Nanobody variants against a VOC domain-containing protein from Eubacteriales

The target is a VOC domain-containing protein from Eubacteriales, with the sequence: MIIGIDHVGIAVKNLEKTLSLHRDVLGLEVKRDIMNIEDQKMRNVLIKVGDSSFEIMEPTDPASAVAKYIEAKGEGVQHISLKVDNIEETIARFKEKGIIFTSEKPLQYGNVKVIFAHPKSTGGILFEFCERAE

The starting nanobody, numbered sequentially along its chain, is: QVQLVESGGGLVQPGGRLRLSCAASGFDIDDYDMQWYRQSPGTERELVAAIKAKGGSTDYGDSVKGRFTISRDNAKTTVYLEMNSLKPEDTATYYCSASNWGMMYWGRGTQVTVSS

Modelled complex:
């Protein structure tokens, strides 16, 4: 079952400029400072928004997913991550209802399991589903 | 399970040739741009070659233009890198990647060593 929004991923051309907007104009708190994410060819920063986060993403290579998003669609919301209480059960239930996932099984990153739904089965929006272990 | 598996690496003399293959499983490459990167110890991964999903247009790193050719066979879910006139500076681990606006996947690499 979906229990909340974990984060919203925002693709931008200039990470520092966007960070200044969110921190200094919107008054939001930085949850995690800028990091280089080599496997995704991007830099990101996490901004706390209540019990959720914004993930601000800047590409570091034209082959990155974030770079391709900006080329095709401009800067904007690239994905929405939804928290679920049981990812395997969620996958099974949503497959029955016509959702197409991008992999057969969730991917494990530390204490977090994640899976993406293909946007053509979700109205053109890239949804991520995540389960966090306690 | 999504995988990219590179093969065809090895030891070759300067001036030699190799053909790398990258086989995809768990997804179709039809909607993905495909790339080859390489990395030598102590350096960042550098783009070697790219081929777009649509139209098949290619791009190459300056140091390999005219010597390397990328191609894709969507029916076999495979991407190739033809490497000619190999030089010692081409020695590196070669990685295949697949990307679109939503996802980016990597292989675990294959070693190419060019030495006498």
């Amino acid at each position: 079952m979906i229990i909340g929004i974990d984060h919203v991923g925002i693709a931008v051309k200039n990470l520092e400029k966007t960070l200044s907007l969110h921190r200094d104009v919107l008054g939001l708190e930085v949850k995690r400072d800028i990091m280089n994410i080599e496997d995704q060819k991007m830099r990101n920063v996490l901004i706390k928004v209540g019990d959720s986060s914004f993930e601000i993403m800047e590409p570091t290579d034209p082959a990155s997913a974030v770079a391709k998003y900006i080329e095709a669609k401009g800067e904007g919301v690239q994905h929405i991550s939804l928290k679920v209480d049981n990812i395997e059960e969620t996958i099974a239930r949503f497959k029955e209802k016509g959702i197409i996932f991008t992999s057969e099984k969730p991917l494990q990153y530390g204490n977090v399991k994640v899976i993406f739904a293909h946007p053509k089965s979700t109205g053109g929006i890239l949804f991520e589903f995540c389960e966090r272990a306690e | 399970q999504v995988q990219l598996v590179e093969s065809g690496g090895g030891l070759v003399q300067p001036g030699g040739r190799l053909r790398l293959s990258c086989a995809a499983s768990g997804f179709d490459i039809d909607d993905y741009d495909m790339q080859w990167y390489r990395q030598s110890p102590g350096t960042e991964r550098e783009l070697v070659a790219a081929i777009k999903a649509k139209g098949g247009s290619t791009d190459y790193g300056d140091s390999v233009k005219g010597r390397f050719t990328i191609s894709r066979d969507n029916a076999k879910t495979t991407v190739y890198l033809e490497m000619n006139s190999l030089k010692p500076e081409d020695t590196a681990t070669y990685y295949c990647s697949a990307s679109n606006w939503g996802m980016m996947y990597w292989g675990r690499g294959t070693q190419v060593t060019v030495s006498s």

All structures are computed, and every binding outcome is a prediction drawn from a modeled interface, not a measurement.

With W101M, in CDR3, predicted binding falls sharply relative to the starting design, the initial parent. The binder's Trp101 lies against target Lys68, Tyr69, Lys73, Gln78, Pro119 and Leu126, and its backbone hydrogen-bonds to Gln78. The methionine variant cannot be placed reliably on the target, suggesting that a thin, flexible side chain is no substitute for the broad indole ring.

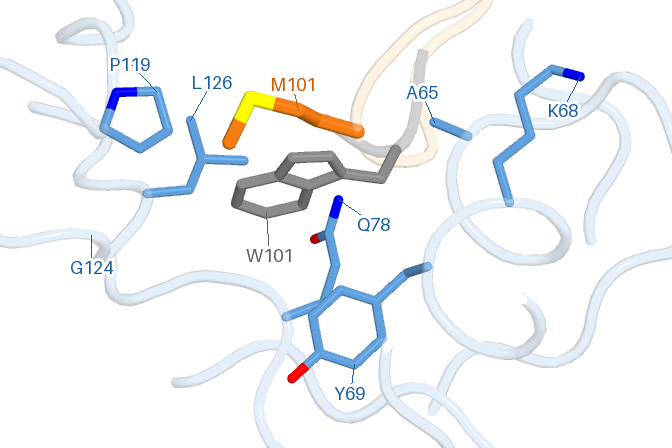
W101M overlaid on the parent's pose near target Lys68, Tyr69, Gln78 and Pro119, with the old side chain gray, the new one orange and target residues blue. Dashes in these pictures mark polar contacts in a single prediction; some don't hold up in repeat predictions, and the text doesn't count them.

Following I29F, in CDR1, the target is predicted to be bound better than by the parent. Neither isoleucine nor phenylalanine makes lasting contact with the target, so contacts do not explain the gain, although the larger ring might steady the loop from within. This variant becomes the parent.

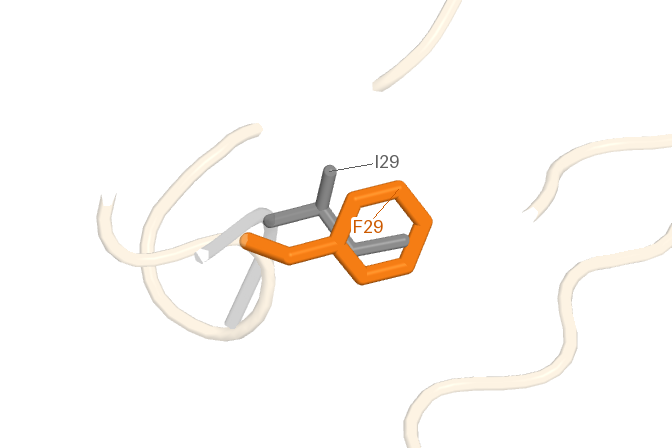
I29F, with no target residue near enough to be shown.

Where W101Y is made, predicted affinity drops. Tyrosine keeps the backbone hydrogen bond to target Gln78 and the contact with Tyr69, but loses Lys68, Lys73, Pro119 and Leu126. The binder's Met104 gains a backbone hydrogen bond to target Gln40. Aromatic character alone appears insufficient, probably because a single ring cannot span the site.

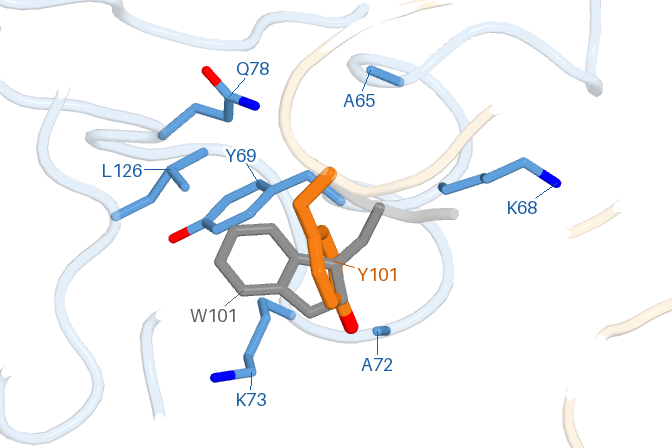
W101Y among target Lys68, Tyr69, Lys73, Gln78 and Leu126.

With M104L, in CDR3, predicted binding stays about the same. Methionine rests against target Lys41, Ala63 and Ser64, whereas leucine rests against Gln40 and Lys41, and the binder's framework Tyr37 picks up Ala63. The exchange of contacts seems roughly even, and the parent keeps Met104.

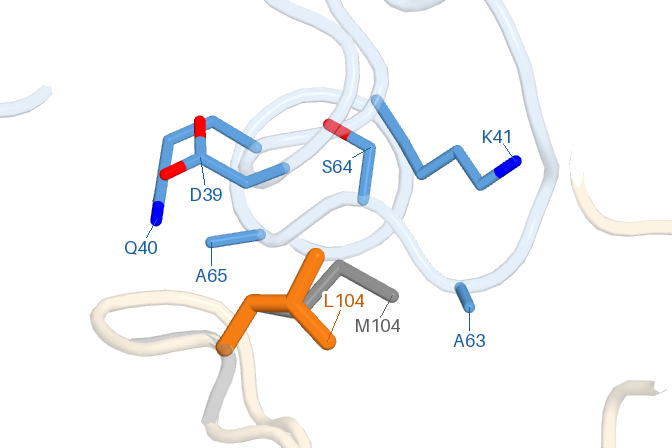
M104L beside target Gln40, Lys41, Ala63 and Ser64.

Following W101V, the target is expected to be bound less well than by the parent. Valine retains the backbone hydrogen bond to target Gln78 but packs only against Pro119. Contacts shift elsewhere too: the binder's Gly26 and Tyr32 gain hydrogen bonds to the backbone of target Glu104 and Thr102, respectively, while its Arg45 loses one to target Lys41 and its Ser99 no longer rests on Lys68. The rearrangement apparently cannot make up for the missing indole.

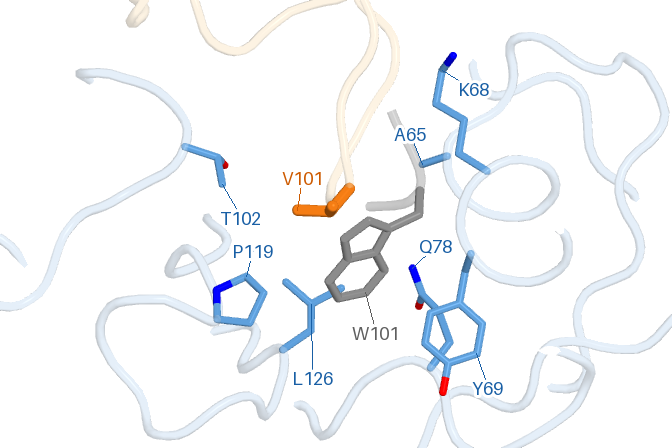
W101V with target Lys68, Tyr69, Gln78, Pro119 and Leu126.

Where S99P is made, in CDR3, predicted affinity falls steeply. The binder's Ser99 hydrogen-bonds to the backbone of target Ala63 and lies against Lys68, whereas the proline variant yields no dependable model of the complex. Proline has neither a hydroxyl nor a backbone NH and restricts the chain, so it may both remove the bond and distort the loop.

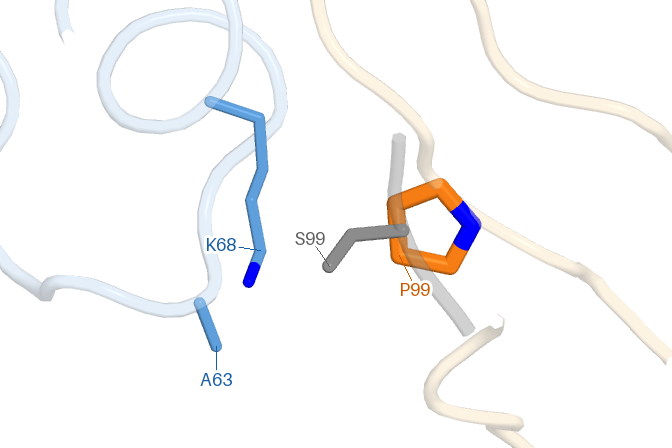
S99P near target Ala63 and Lys68.

With G26Y, in CDR1, predicted binding goes down markedly. Glycine only grazes target Thr102, and tyrosine forms no persistent contact, so the contacts do not account for a loss this large. Glycine may permit a backbone conformation that tyrosine adopts poorly.

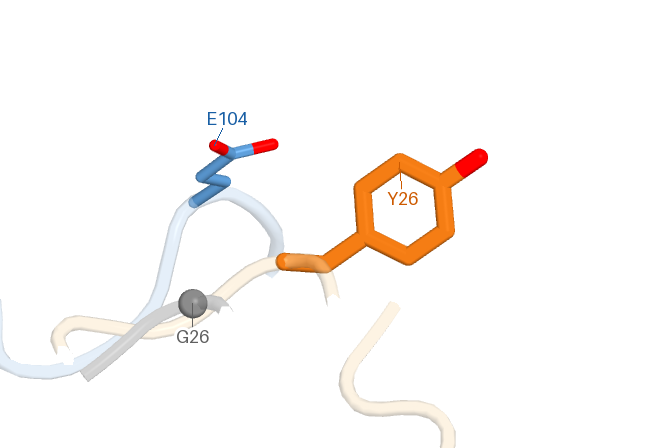
G26Y near target Glu104.

Following G102M, in CDR3, the variant is predicted to bind the target better than the parent does. Glycine offers only a backbone hydrogen bond to target Gln78. That bond is absent from this variant's model, but methionine reaches target His118, Pro119 and Leu126, and the binder's Ser99 switches from packing against target Lys68 to hydrogen-bonding with it. The gain plausibly comes from covering a largely nonpolar patch that glycine cannot reach. The mutation is carried forward alongside I29F.

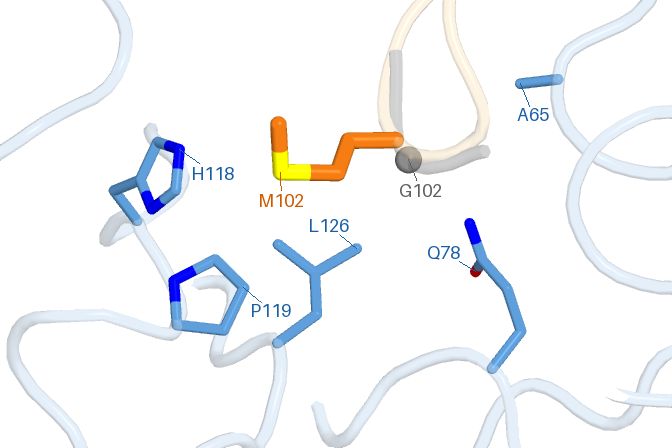
G102M with target Gln78, His118, Pro119 and Leu126.

Where W101L is made, predicted affinity drops sharply. Leucine keeps target Lys68 and the backbone hydrogen bond to Gln78 but gives up Tyr69, Lys73, Pro119 and Leu126, and the binder's Ser99 loses its hydrogen bond to Lys68. Tyrosine and valine also keep the Gln78 bond, so tryptophan's advantage probably lies in its large, flat side chain, which hydrophobicity alone does not reproduce.

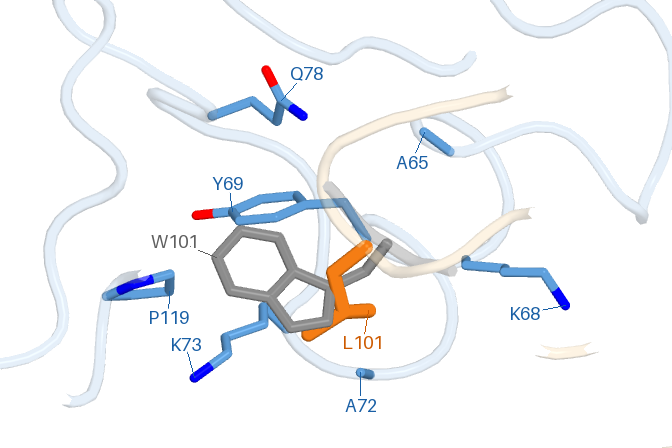
W101L among target Lys68, Tyr69, Lys73, Gln78 and Pro119.

With M103F, in CDR3, predicted binding goes up. Methionine contacts Phe116 on a target strand, and phenylalanine keeps that contact while extending to target Thr102. The binder's Met102 now makes the backbone hydrogen bond to target Gln78, and its Ser99 returns from hydrogen-bonding with target Lys68 to packing against it. A rigid ring likely suits the aromatic neighbor and may help seat the loop. This variant becomes the parent.

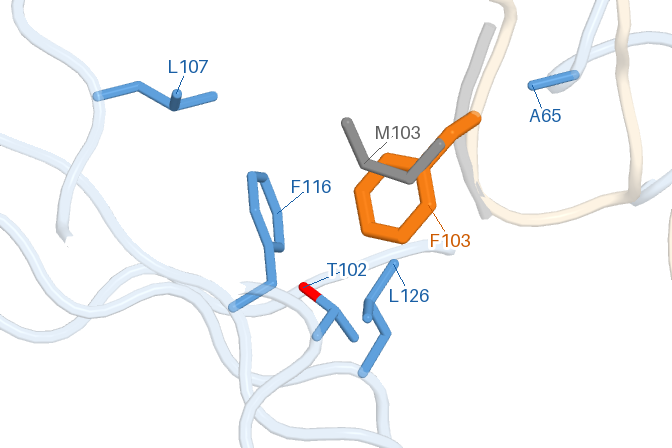
M103F beside target Thr102, Phe116 and Leu126.

Following F103V, the target is predicted to be bound less well than by the parent. Valine still touches target Phe116 but not Thr102. Along CDR3, Trp101 loses its packing against target Gln78, Met102 its hydrogen bond to the same residue, and Met104 its contact with target Ser64. The binder's framework Glu44 and Arg45 gain contacts around target Asn36 and Glu38, but the short, branched side chain seems to leave CDR3 less well seated.

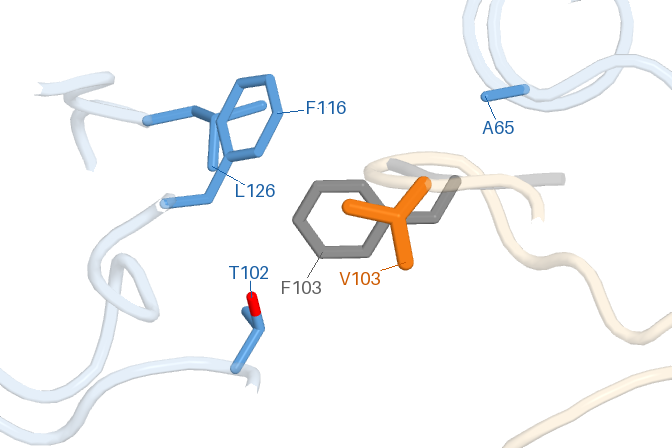
F103V beside target Thr102, Phe116 and Leu126.

Where N100T is made, in CDR3, predicted affinity declines. Asparagine and threonine both only brush target Ala65 and Lys68, and the binder's Glu44 and Arg45 gain the same contacts as in the previous variant. The contacts do not explain the decline; branching close to the backbone may disfavor the loop's shape next to Trp101.

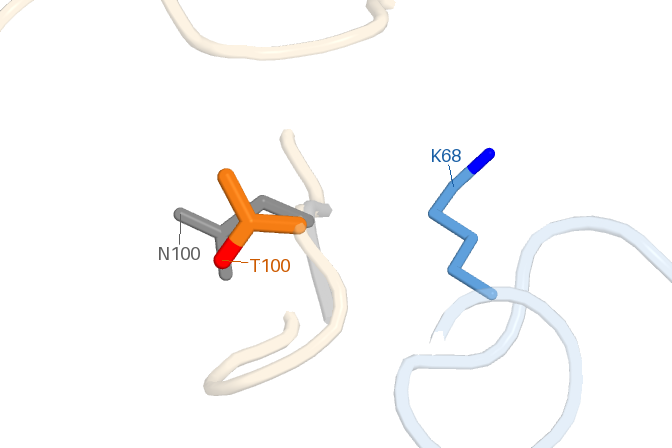
N100T near target Lys68.

With D33F, in CDR1, predicted binding goes down substantially. The binder's Asp33 both lies against Lys68, on a target helix, and forms a salt bridge with it. Phenylalanine keeps the packing but cannot pair with the charge. The binder's Ser99 also loses its packing against Lys68, while its Met104 gains target Gln40. Nonpolar contact appears to be a poor replacement for the ion pair.

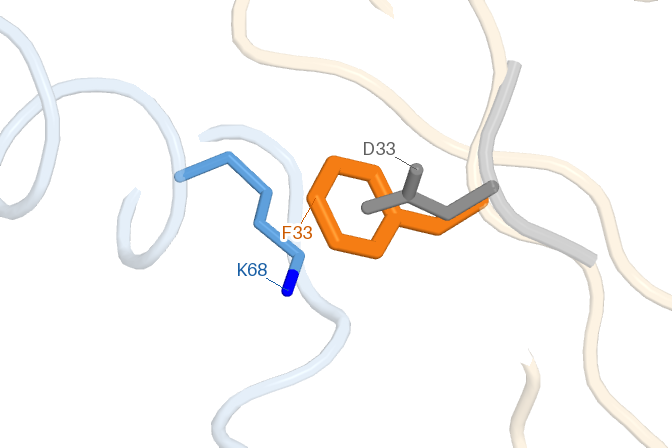
D33F facing target Lys68.

Following S99P, now in the parent carrying I29F, G102M and M103F, the target is predicted to be bound far less well. The serine's hydrogen bond to the target Ala63 backbone and its contact with Lys68 again give way to a complex that cannot be modeled reliably. The added bulk at binder positions 102 and 103 evidently does not make proline tolerable.

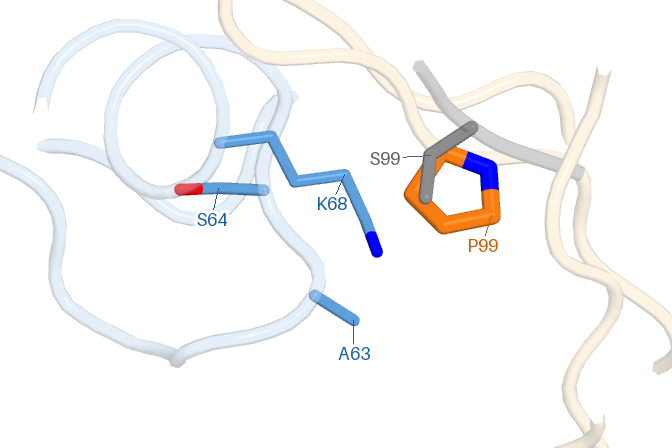
S99P overlaid on the parent's pose near target Ala63, Ser64 and Lys68.

Where Y32F is made, in CDR1, predicted affinity is essentially preserved. Neither ring engages the target consistently, which suggests that the hydroxyl contributes little in this parent. Tyr32 is retained.

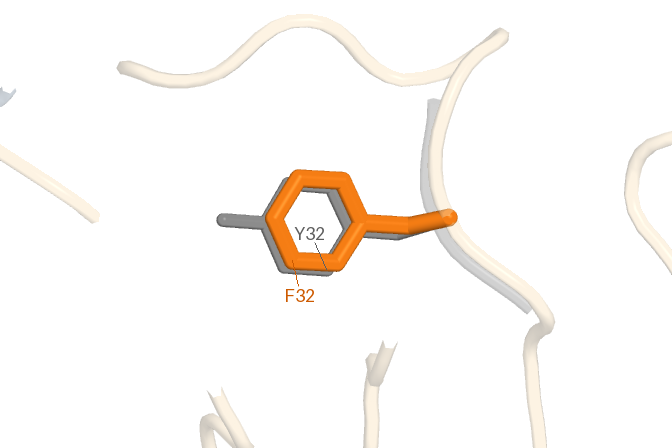
Y32F, with no target residue near enough to be shown.

With D33N, predicted binding falls steeply. Asparagine is close to aspartate in size and shape but is neutral: the salt bridge disappears, the side chain only skims target Lys68, and the binder's Ser99 loses its packing against that lysine. Together with D33F, this points to the negative charge as the important feature of position 33.

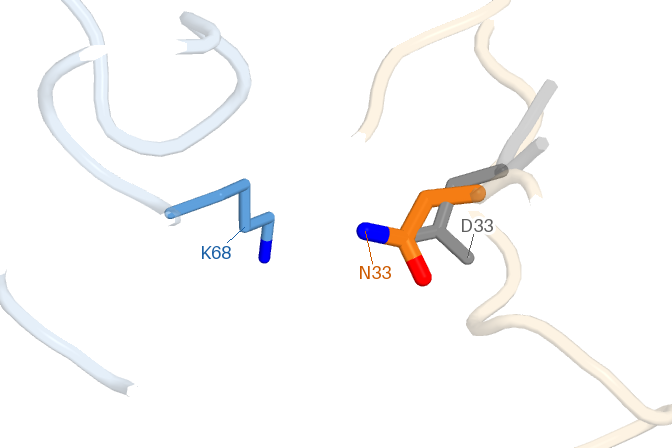
D33N facing target Lys68.

The best design overall combines I29F, G102M and M103F. It is predicted to bind far better than the starting nanobody, and its interface is modeled with confidence.

Its sequence is: QVQLVESGGGLVQPGGRLRLSCAASGFDFDDYDMQWYRQSPGTERELVAAIKAKGGSTDYGDSVKGRFTISRDNAKTTVYLEMNSLKPEDTATYYCSASNWMFMYWGRGTQVTVSS

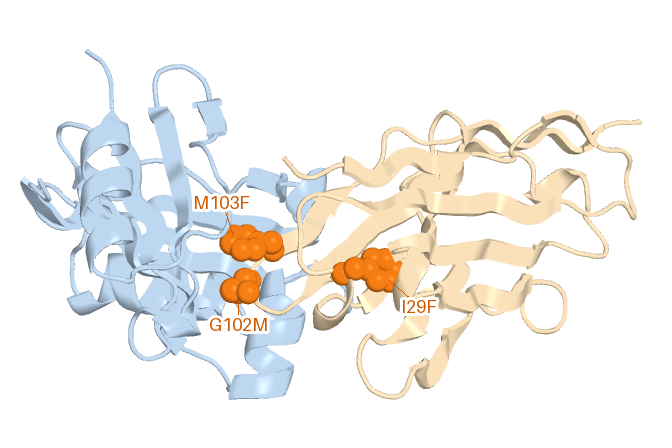
The final complex, with the target pale blue, the binder pale orange and the side chains that differ from the start as orange spheres.

Against this target, the predictions favor a CDR3 that presents large nonpolar side chains. Binder position 101 is best served by tryptophan, which spans target Lys68, Tyr69, Lys73, Gln78, Pro119 and Leu126. Methionine at 102 covers target Pro119 and Leu126, and phenylalanine at 103 meets target Thr102 and Phe116. Position 104, beside target Lys41, accepts methionine or leucine. The favored polar anchors are the binder's Asp33, paired with target Lys68, its Ser99, bonded to the target Ala63 backbone, and the backbone bonds from positions 101 and 102 to target Gln78. The binder's Gln35, Tyr37 and Trp106 complete the interface around target Ala63, Asp61, Asp39 and Lys41, but are not varied here.

The predictions disfavor smaller side chains at binder position 101, valine at 103, loss of the charge at 33 and proline at 99. Among binder residues with little or no target contact, they favor Phe29, tolerate either ring at 32, and disfavor tyrosine at 26 and threonine at 100, possibly through effects on loop shape.